# Reading the interface of a TusD minibinder

The starting design is a 75-residue minibinder with no reliably predicted position on its target, the sulfurtransferase TusD homolog from Pseudomonas aeruginosa. All structures and binding effects here come from computer prediction, not from experiments.

Target sequence: MKFAIALFDPPHSPAARRALRFSEAALAGGHEIVRLFFYQDGVHSASANVVSGQDEFDLPAAWRELVERNGLDAVVCIAAALRRGVLNAEEAERYGRPGANLGAPWELSGLGQLHEAAQSADRLVCFGGDR

Starting binder sequence: QRYVITPELSKDFLDLKADLKKNGESDPEKVRKFAKKHGLSVDEFYDLAPILLEGVDDNGNFHPGSVIFDSDFHQ

Backbone model:
């Protein structure tokens, strides 16, 4: 089965943890993730500046490892990211900001990338929002 | 209830659909006006945007798709 995965909630949220567990289980079960899309507060899960406590699960690092290990197509919504101070080098230069906090493997793009993934996938599974 | 997809909301969404598909955003003034008219904050609109992109056809009619929600927009 092919999945598109969307995450709406911030790092260390219960929804973000569930999204990671679902993604791991889907890949372990031989399914495909056609795109991982971080949206709204979920964009912070891709930021290099998120600090995890010594005794907590390092969810941002786990997402990066999952994406890199499996070659996932990983997208962060550009509009949501810019509003929340998540910028790659190009956007940081464009808006004259002190530095970037987003880099490989994460790509900045729009909701069209989520829509395209949903059209290609068998299921779009959304985690978070309204909470 | 914070979220109801009415026929009027679905028709109004068509004006925003192409821009959201291309860029994930639209003219901020259009978004604010849409959100206000339909009882949404701008953030709530963008939470709905993926659902509307999948569910609103080219005629402005809403059809729920194969979208699965772990968490819903309900309280």
């Amino acid at each position: 089965m092919k999945f598109a995965i969307a995450l709406f909630d911030p790092p260390h949220s219960p929804a973000a943890r569930r999204a990671l567990r679902f993604s791991e289980a889907a890949l372990a079960g031989g399914h495909e993730i056609v795109r991982l899309f971080f949206y709204q507060d979920g964009v912070h899960s891709a930021s290099a500046n998120v600090v995890s406590g010594q005794d907590e699960f390092d969810l941002p690092a786990a997402w990066r490892e999952l994406v890199e290990r499996n070659g996932l197509d990983a997208v962060v919504c550009i509009a949501a990211a810019l509003r929340r101070g998540v910028l790659n080098a190009e956007e940081a230069e464009r808006y004259g900001r002190p530095g970037a906090n987003l880099g490989a493997p994460w790509e900045l793009s729009g909701l069209g990338q989520l829509h395209e993934a949903a059209q290609s996938a068998d299921r779009l599974v959304c985690f978070g929002g309204d909470r | 209830q914070r979220y109801v997809i009415t026929p009027e909301l679905s028709k109004d969404f068509l004006d925003l659909k192409a821009d959201l598909k291309k860029n994930g955003e639209s003219d901020p003034e259009k978004v604010r006006k849409f959100a206000k008219k339909h009882g949404l904050s701008v953030d709530e609109f963008y939470d709905l945007a993926p659902i509307l992109l999948e569910g609103v056809d080219d005629n402005g009619n809403f059809h729920p798709g194969s979208v699965i929600f772990d968490s819903d927009f309900h309280q």

Each variant is built on the working design, the best so far, and compared with it. Mutations are always in the binder.

## The helices and neighboring loops

What do D to K at position 43 and S to Y at position 66 do? Together they are predicted to bind worse. One is in helix 3 and the other in a loop, but neither version docks convincingly, so contacts offer no explanation. The start remains the working design.

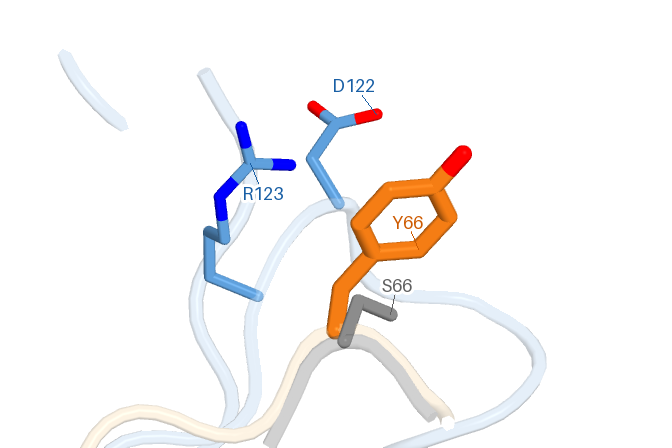
S to Y at position 66, with the old side chain gray, the new one orange, and target D122 and R123 blue. Throughout, dashed lines are the polar contacts of just the one model drawn; a bond that most other predictions lack is treated as absent in the text.

How does L to I at position 53 fare? It is predicted to stabilize the complex and is carried forward. The binder now takes a definite position, with this helix 3 residue nestled against target L111, L114 and H115. Isoleucine matches leucine in size but branches nearer the backbone, a shape that may suit this largely nonpolar patch.

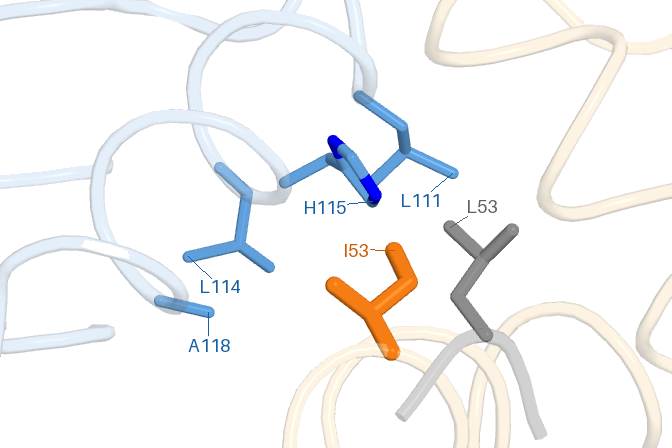
L to I at position 53, beside target L111, L114, H115 and A118.

What about G to Y at position 24, Y to E at position 46 and S to E at position 71? The modelled interaction gets weaker, and the binder's placement becomes uncertain. Previously, loop residue G24 shares a backbone hydrogen bond with target G112, while Y46 in helix 3 bonds to target Y39 and leans on L111. Crowding the loop or putting charge beside leucine could each hurt.

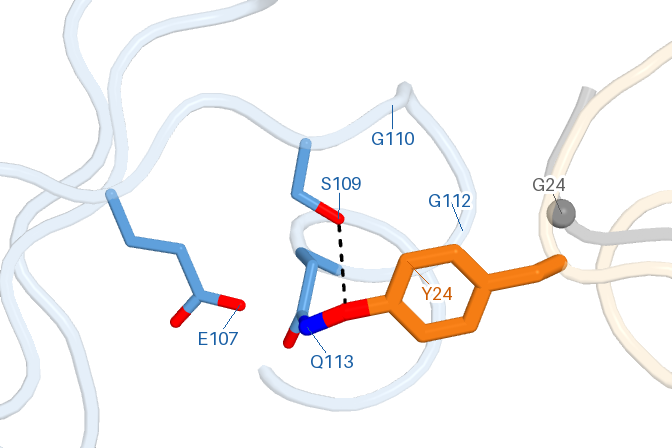
G to Y at position 24, near target S109, G110, G112 and Q113.

Does K to Y at position 21 matter? Predicted binding is about the same, so K21 stays. Either side chain rests against target H115 from helix 1, suggesting that a ring can stand in for lysine's hydrocarbon stem.

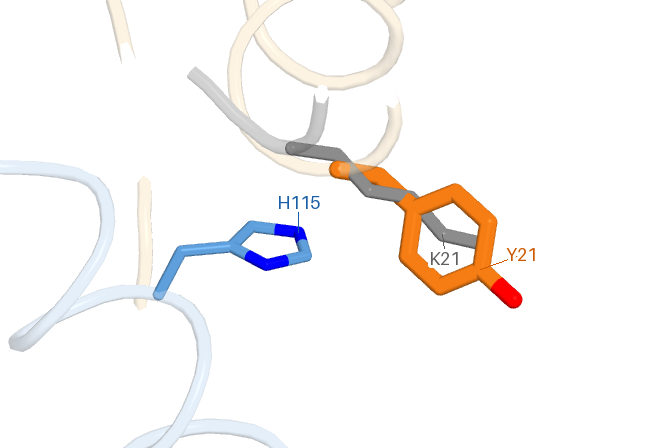
K to Y at position 21, next to target H115.

What happens with H to E at position 74? The calculation has no real preference, and H74 stays. Histidine only grazes target R18 from helix 4, and glutamate only brushes target R131, probably too loosely for the opposite charges to count.

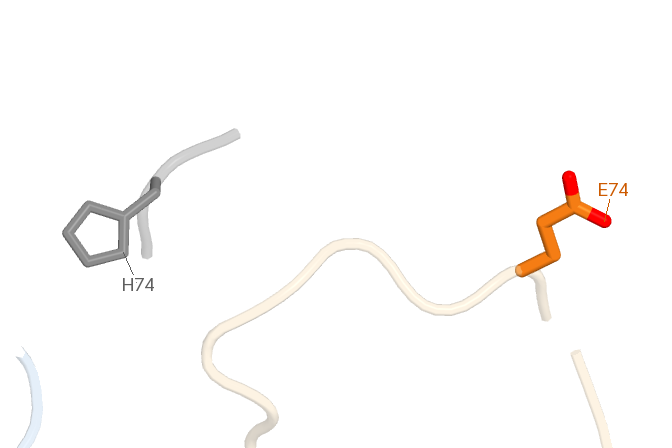
H to E at position 74, with the old binder overlaid on the new pose.

## Along the target's C-terminal strand

What comes of S to F at position 26, S to N at position 66 and F to M at position 73? This variant is predicted to bind better and becomes the working design. Loop residue F26 reaches target L111, whereas serine has no lasting contact. N66 keeps the backbone bond to target L124, and M73 in helix 4 adds target F127 to its contacts with F22 and V125. Extra nonpolar burial plausibly helps, though no single mutation can take the credit.

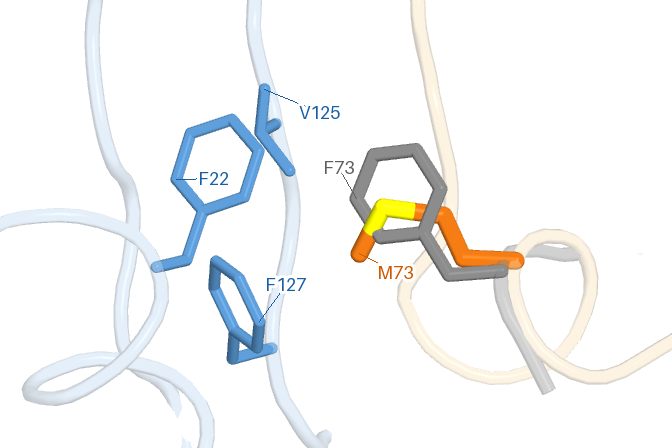
F to M at position 73, among target F22, V125 and F127.

And G to E at position 65? The modelled interaction holds steady, so glycine remains. The loop's hydrogen bond to target R123 uses the backbone, which both residues supply, and the added charge forms no salt bridge.

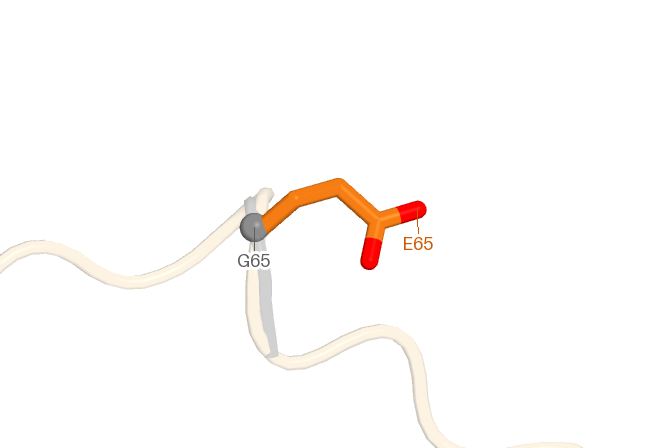
G to E at position 65, with no target residue close enough to draw.

How do A to F at position 49 and D to Q at position 70 fare? They are predicted to destabilize the complex greatly, leaving no dependable docking. A49 in helix 3 skims target Y39 and L111, where a ring may not fit. D70 in helix 4 forms a salt bridge with target R18, touches F127 and bonds to the C126 backbone. Neutral glutamine cannot preserve that charge pair.

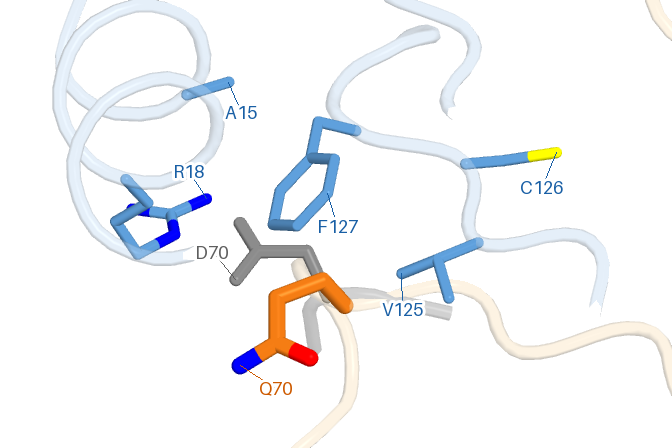
D to Q at position 70, near target R18, C126 and F127.

What does D to K at position 70 do alone? It is strongly disfavored by the calculation, and the binder has no settled position. Lysine brings a positive charge to the spot where aspartate pairs with target R18, probably turning attraction into repulsion. D70 stays.

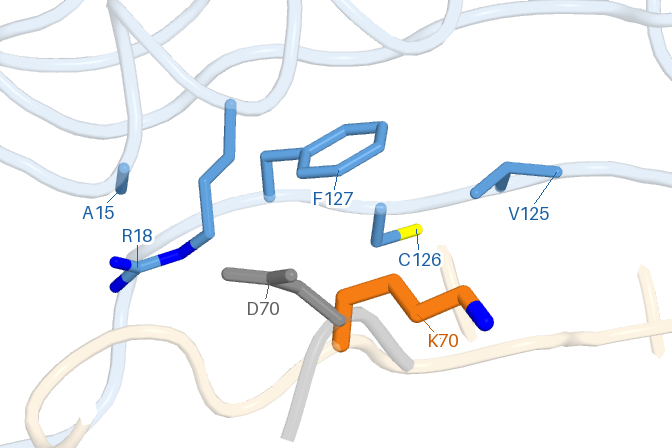
D to K at position 70, near target R18, C126 and F127.

What follows from M to Y at position 73 with H to F at position 74? The pair is predicted to bind worse. Y73 keeps target F22 but loses V125 and F127, while F74 lies against target R18 as histidine does. Tyrosine's polar hydroxyl may be a poor match for the nonpolar patch, although its effect is not isolated.

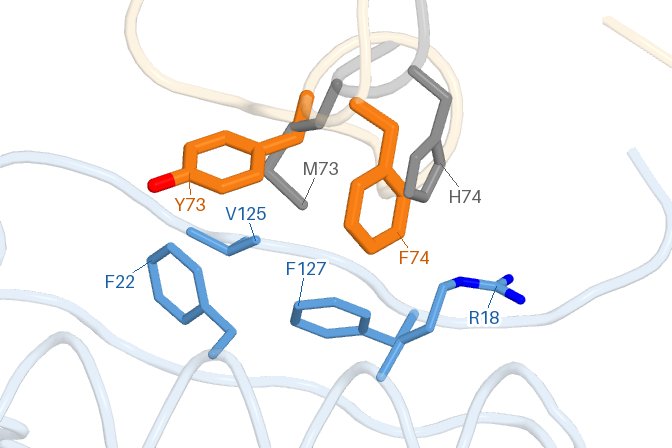
M to Y at position 73 and H to F at position 74, with target R18, F22, V125 and F127.

How about P to W at position 50, N to Y at position 66 and F to A at position 69? The modelled interaction gets much weaker, with no clear binding arrangement. In the working design, P50 in helix 3 fits against target F8, Y39 and L114, and F69 in the binder's strand covers target C126. Tryptophan may overfill one site while alanine underfills the other, and Y66 could contribute too.

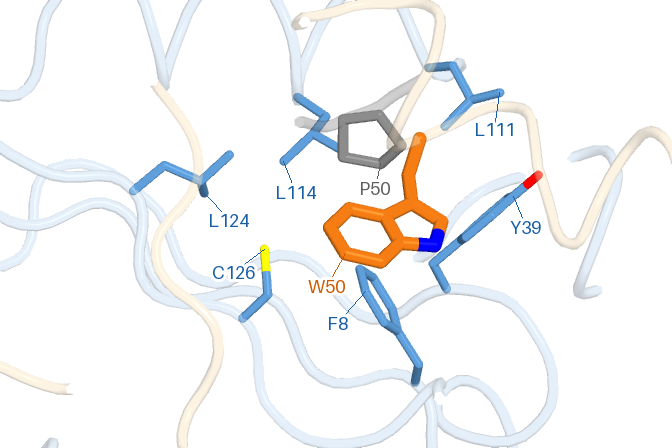
P to W at position 50, among target F8, Y39, L111 and L114.

Does G to N at position 65 make a difference? It is disfavored by the calculation. The backbone bond to target R123 survives, but binder P50 loses target F8 and binder I53 loses target L114, while other contacts appear. Helix 3 may sit less snugly, though nothing local explains why asparagine differs from glutamate.

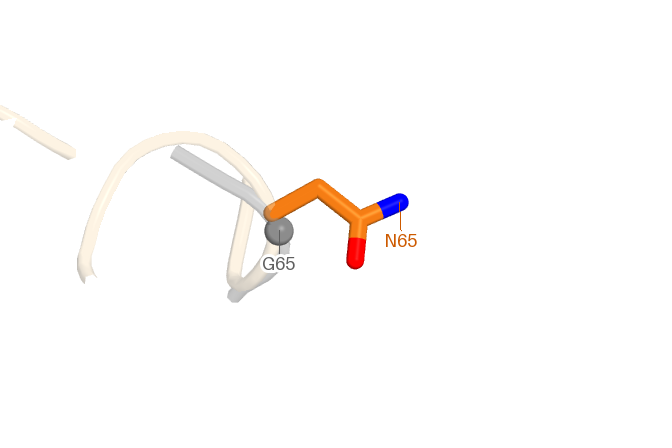
G to N at position 65, with no target residue within drawing range.

What is the effect of Y to M at position 46 and I to E at position 68? This variant is predicted to bind far worse. M46 retains the backbone bond to target Y39 but gives up L111. In the strand, E68 keeps its backbone bonds to target L124 and C126 and gains a salt bridge with R123, yet loses V125. The lost nonpolar contacts may outweigh the new charge pair.

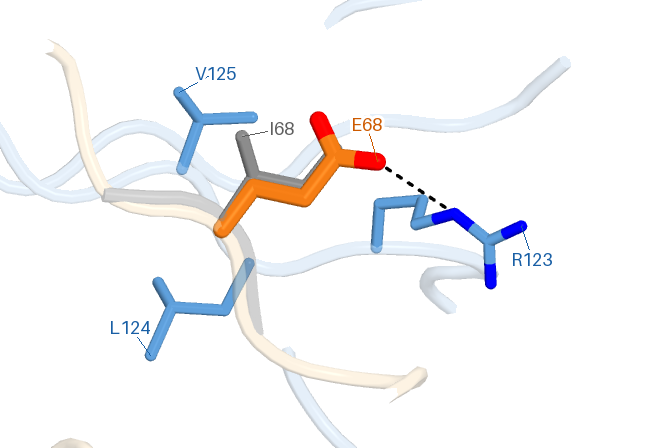
I to E at position 68, alongside target R123, L124 and V125.

What about I to K at position 68 with S to K at position 71? Predicted binding is roughly unchanged, and neither is kept. The binder shifts: K68 loses the strand's backbone bonds, and helix 1 leaves target H115. Meanwhile, K71 forms a salt bridge with target D130, and binder Y46 settles against target Y39 and A79. These gains may offset the losses.

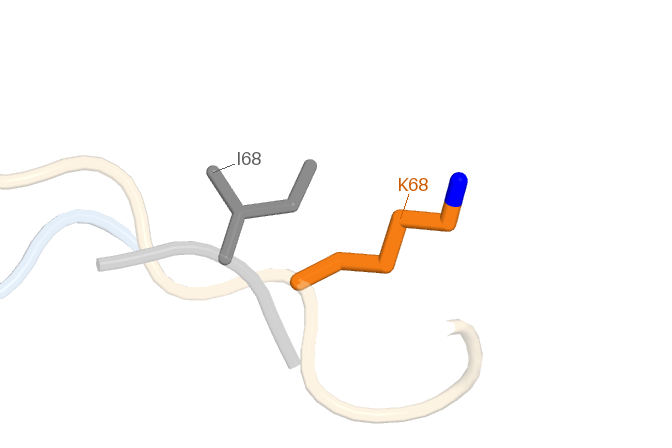
I to K at position 68, with the old binder superimposed on the new pose.

How do E to A at position 54 and F to L at position 69 fare? They are predicted to stabilize the complex greatly, and both join the working design. Their partners are unchanged, target L124 for position 54 in helix 3 and target C126 for position 69, so contacts alone do not explain it. Alanine may avoid burying a charge beside leucine, or L69 may fit more comfortably.

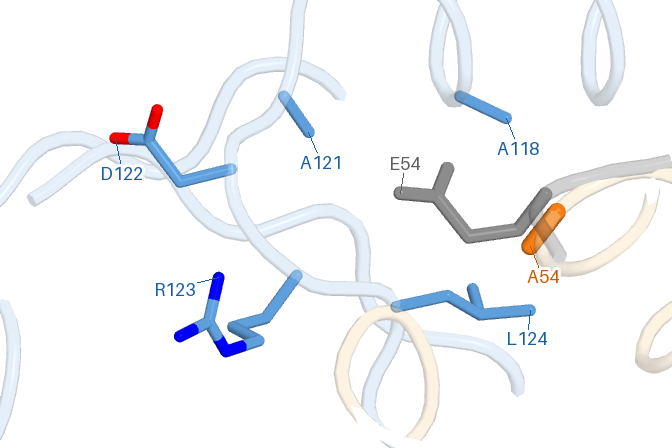
E to A at position 54, near target A118, D122, R123 and L124.

## Around helix 3 and the chain ends

What do D to N at position 47 and V to L at position 67 change? The modelled interaction is about as strong as before, so neither is adopted. N47 in helix 3 preserves the hydrogen bond to target Q40, which needs no charge. The longer L67 in the strand meets target L124 more fully, without evident benefit.

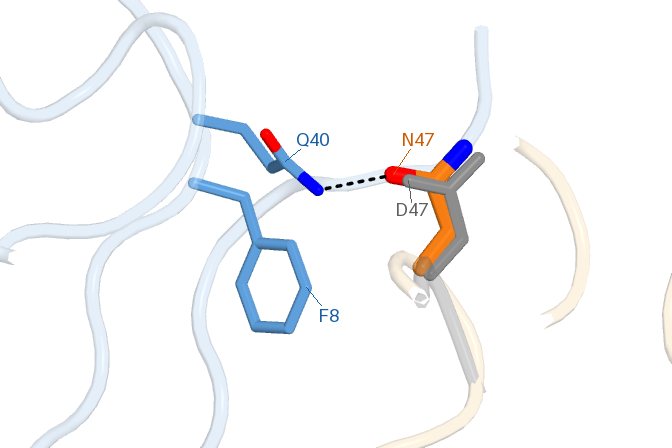
D to N at position 47, beside target F8 and Q40.

And G to K at position 65 with M to F at position 73? The calculation treats this much like the working design, which stands. K65 keeps the backbone bond to target R123, and F73 touches target V125 as well as F22 and F127. Both nonpolar residues seem acceptable at 73, a reason not to credit methionine for the earlier gain.

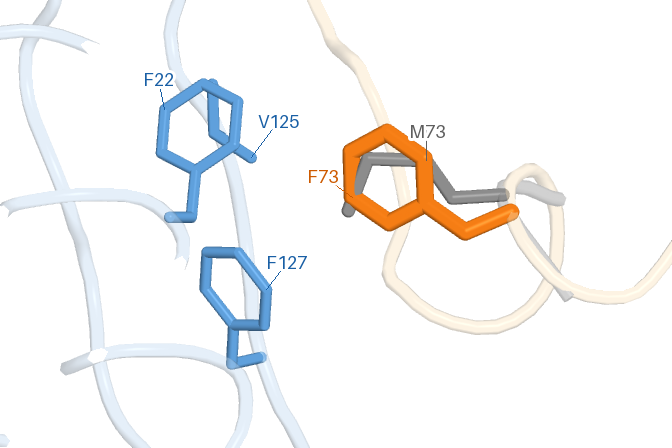
M to F at position 73, among target F22, V125 and F127.

How does D to L at position 47 compare? It is predicted to bind about equally well and is not kept. Leucine trades the hydrogen bond with target Q40 for nonpolar contact with target F8, apparently an even exchange.

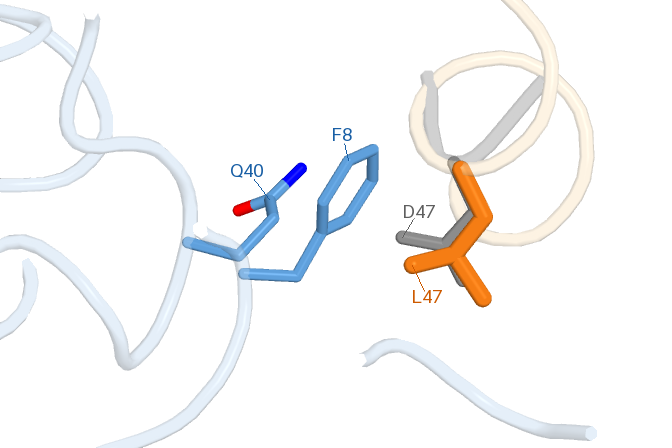
D to L at position 47, beside target F8 and Q40.

Does R to K at position 2 have an effect? Predicted stability hardly moves, and R2 stays. In this N-terminal loop, arginine only glances off target R131 and lysine finds no consistent partner, so little seems to be at stake.

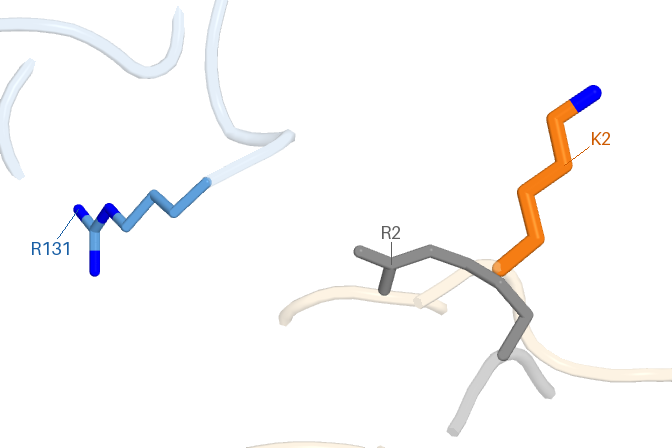
R to K at position 2, with target R131.

## What this target wants

The best design overall carries F26, I53, A54, N66, L69 and M73, and is predicted to bind far better than the start, with a confidently modelled interface.

Its sequence is: QRYVITPELSKDFLDLKADLKKNGEFDPEKVRKFAKKHGLSVDEFYDLAPILIAGVDDNGNFHPGNVILDSDMHQ

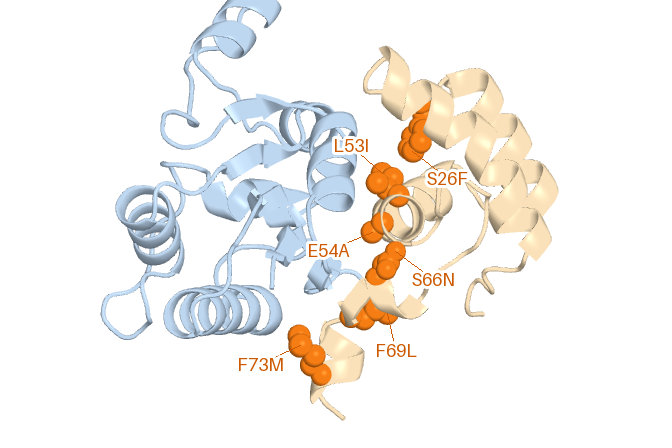
The final complex, with the target pale blue, the binder pale orange, and side chains that differ from the start as orange spheres.

The predictions favor nonpolar cover for target L111, L114 and H115, supplied by binder L20, F26, Y46, P50 and I53. Shape matters, with isoleucine preferred over leucine at 53. Small residues at 24, 49 and 50 look safer than large aromatics, though that evidence comes from combined mutations.

Along the target's strand, the favored design uses backbone hydrogen bonds from binder positions 66, 68 and 70 to target L124 and C126. Around them sit isoleucine at 68, alanine at 54 paired with leucine at 69, and methionine or phenylalanine at 73. Aspartate at 70 supplies the charge partner for target R18, while binder positions 2, 21 and 47 tolerate the replacements tried.

The calculations argue against lysine at 70 and asparagine at 65 and, less directly, against tyrosine at 66 or 73 and giving up the ring at 46. They also suggest that a new salt bridge is no sure substitute for close nonpolar packing.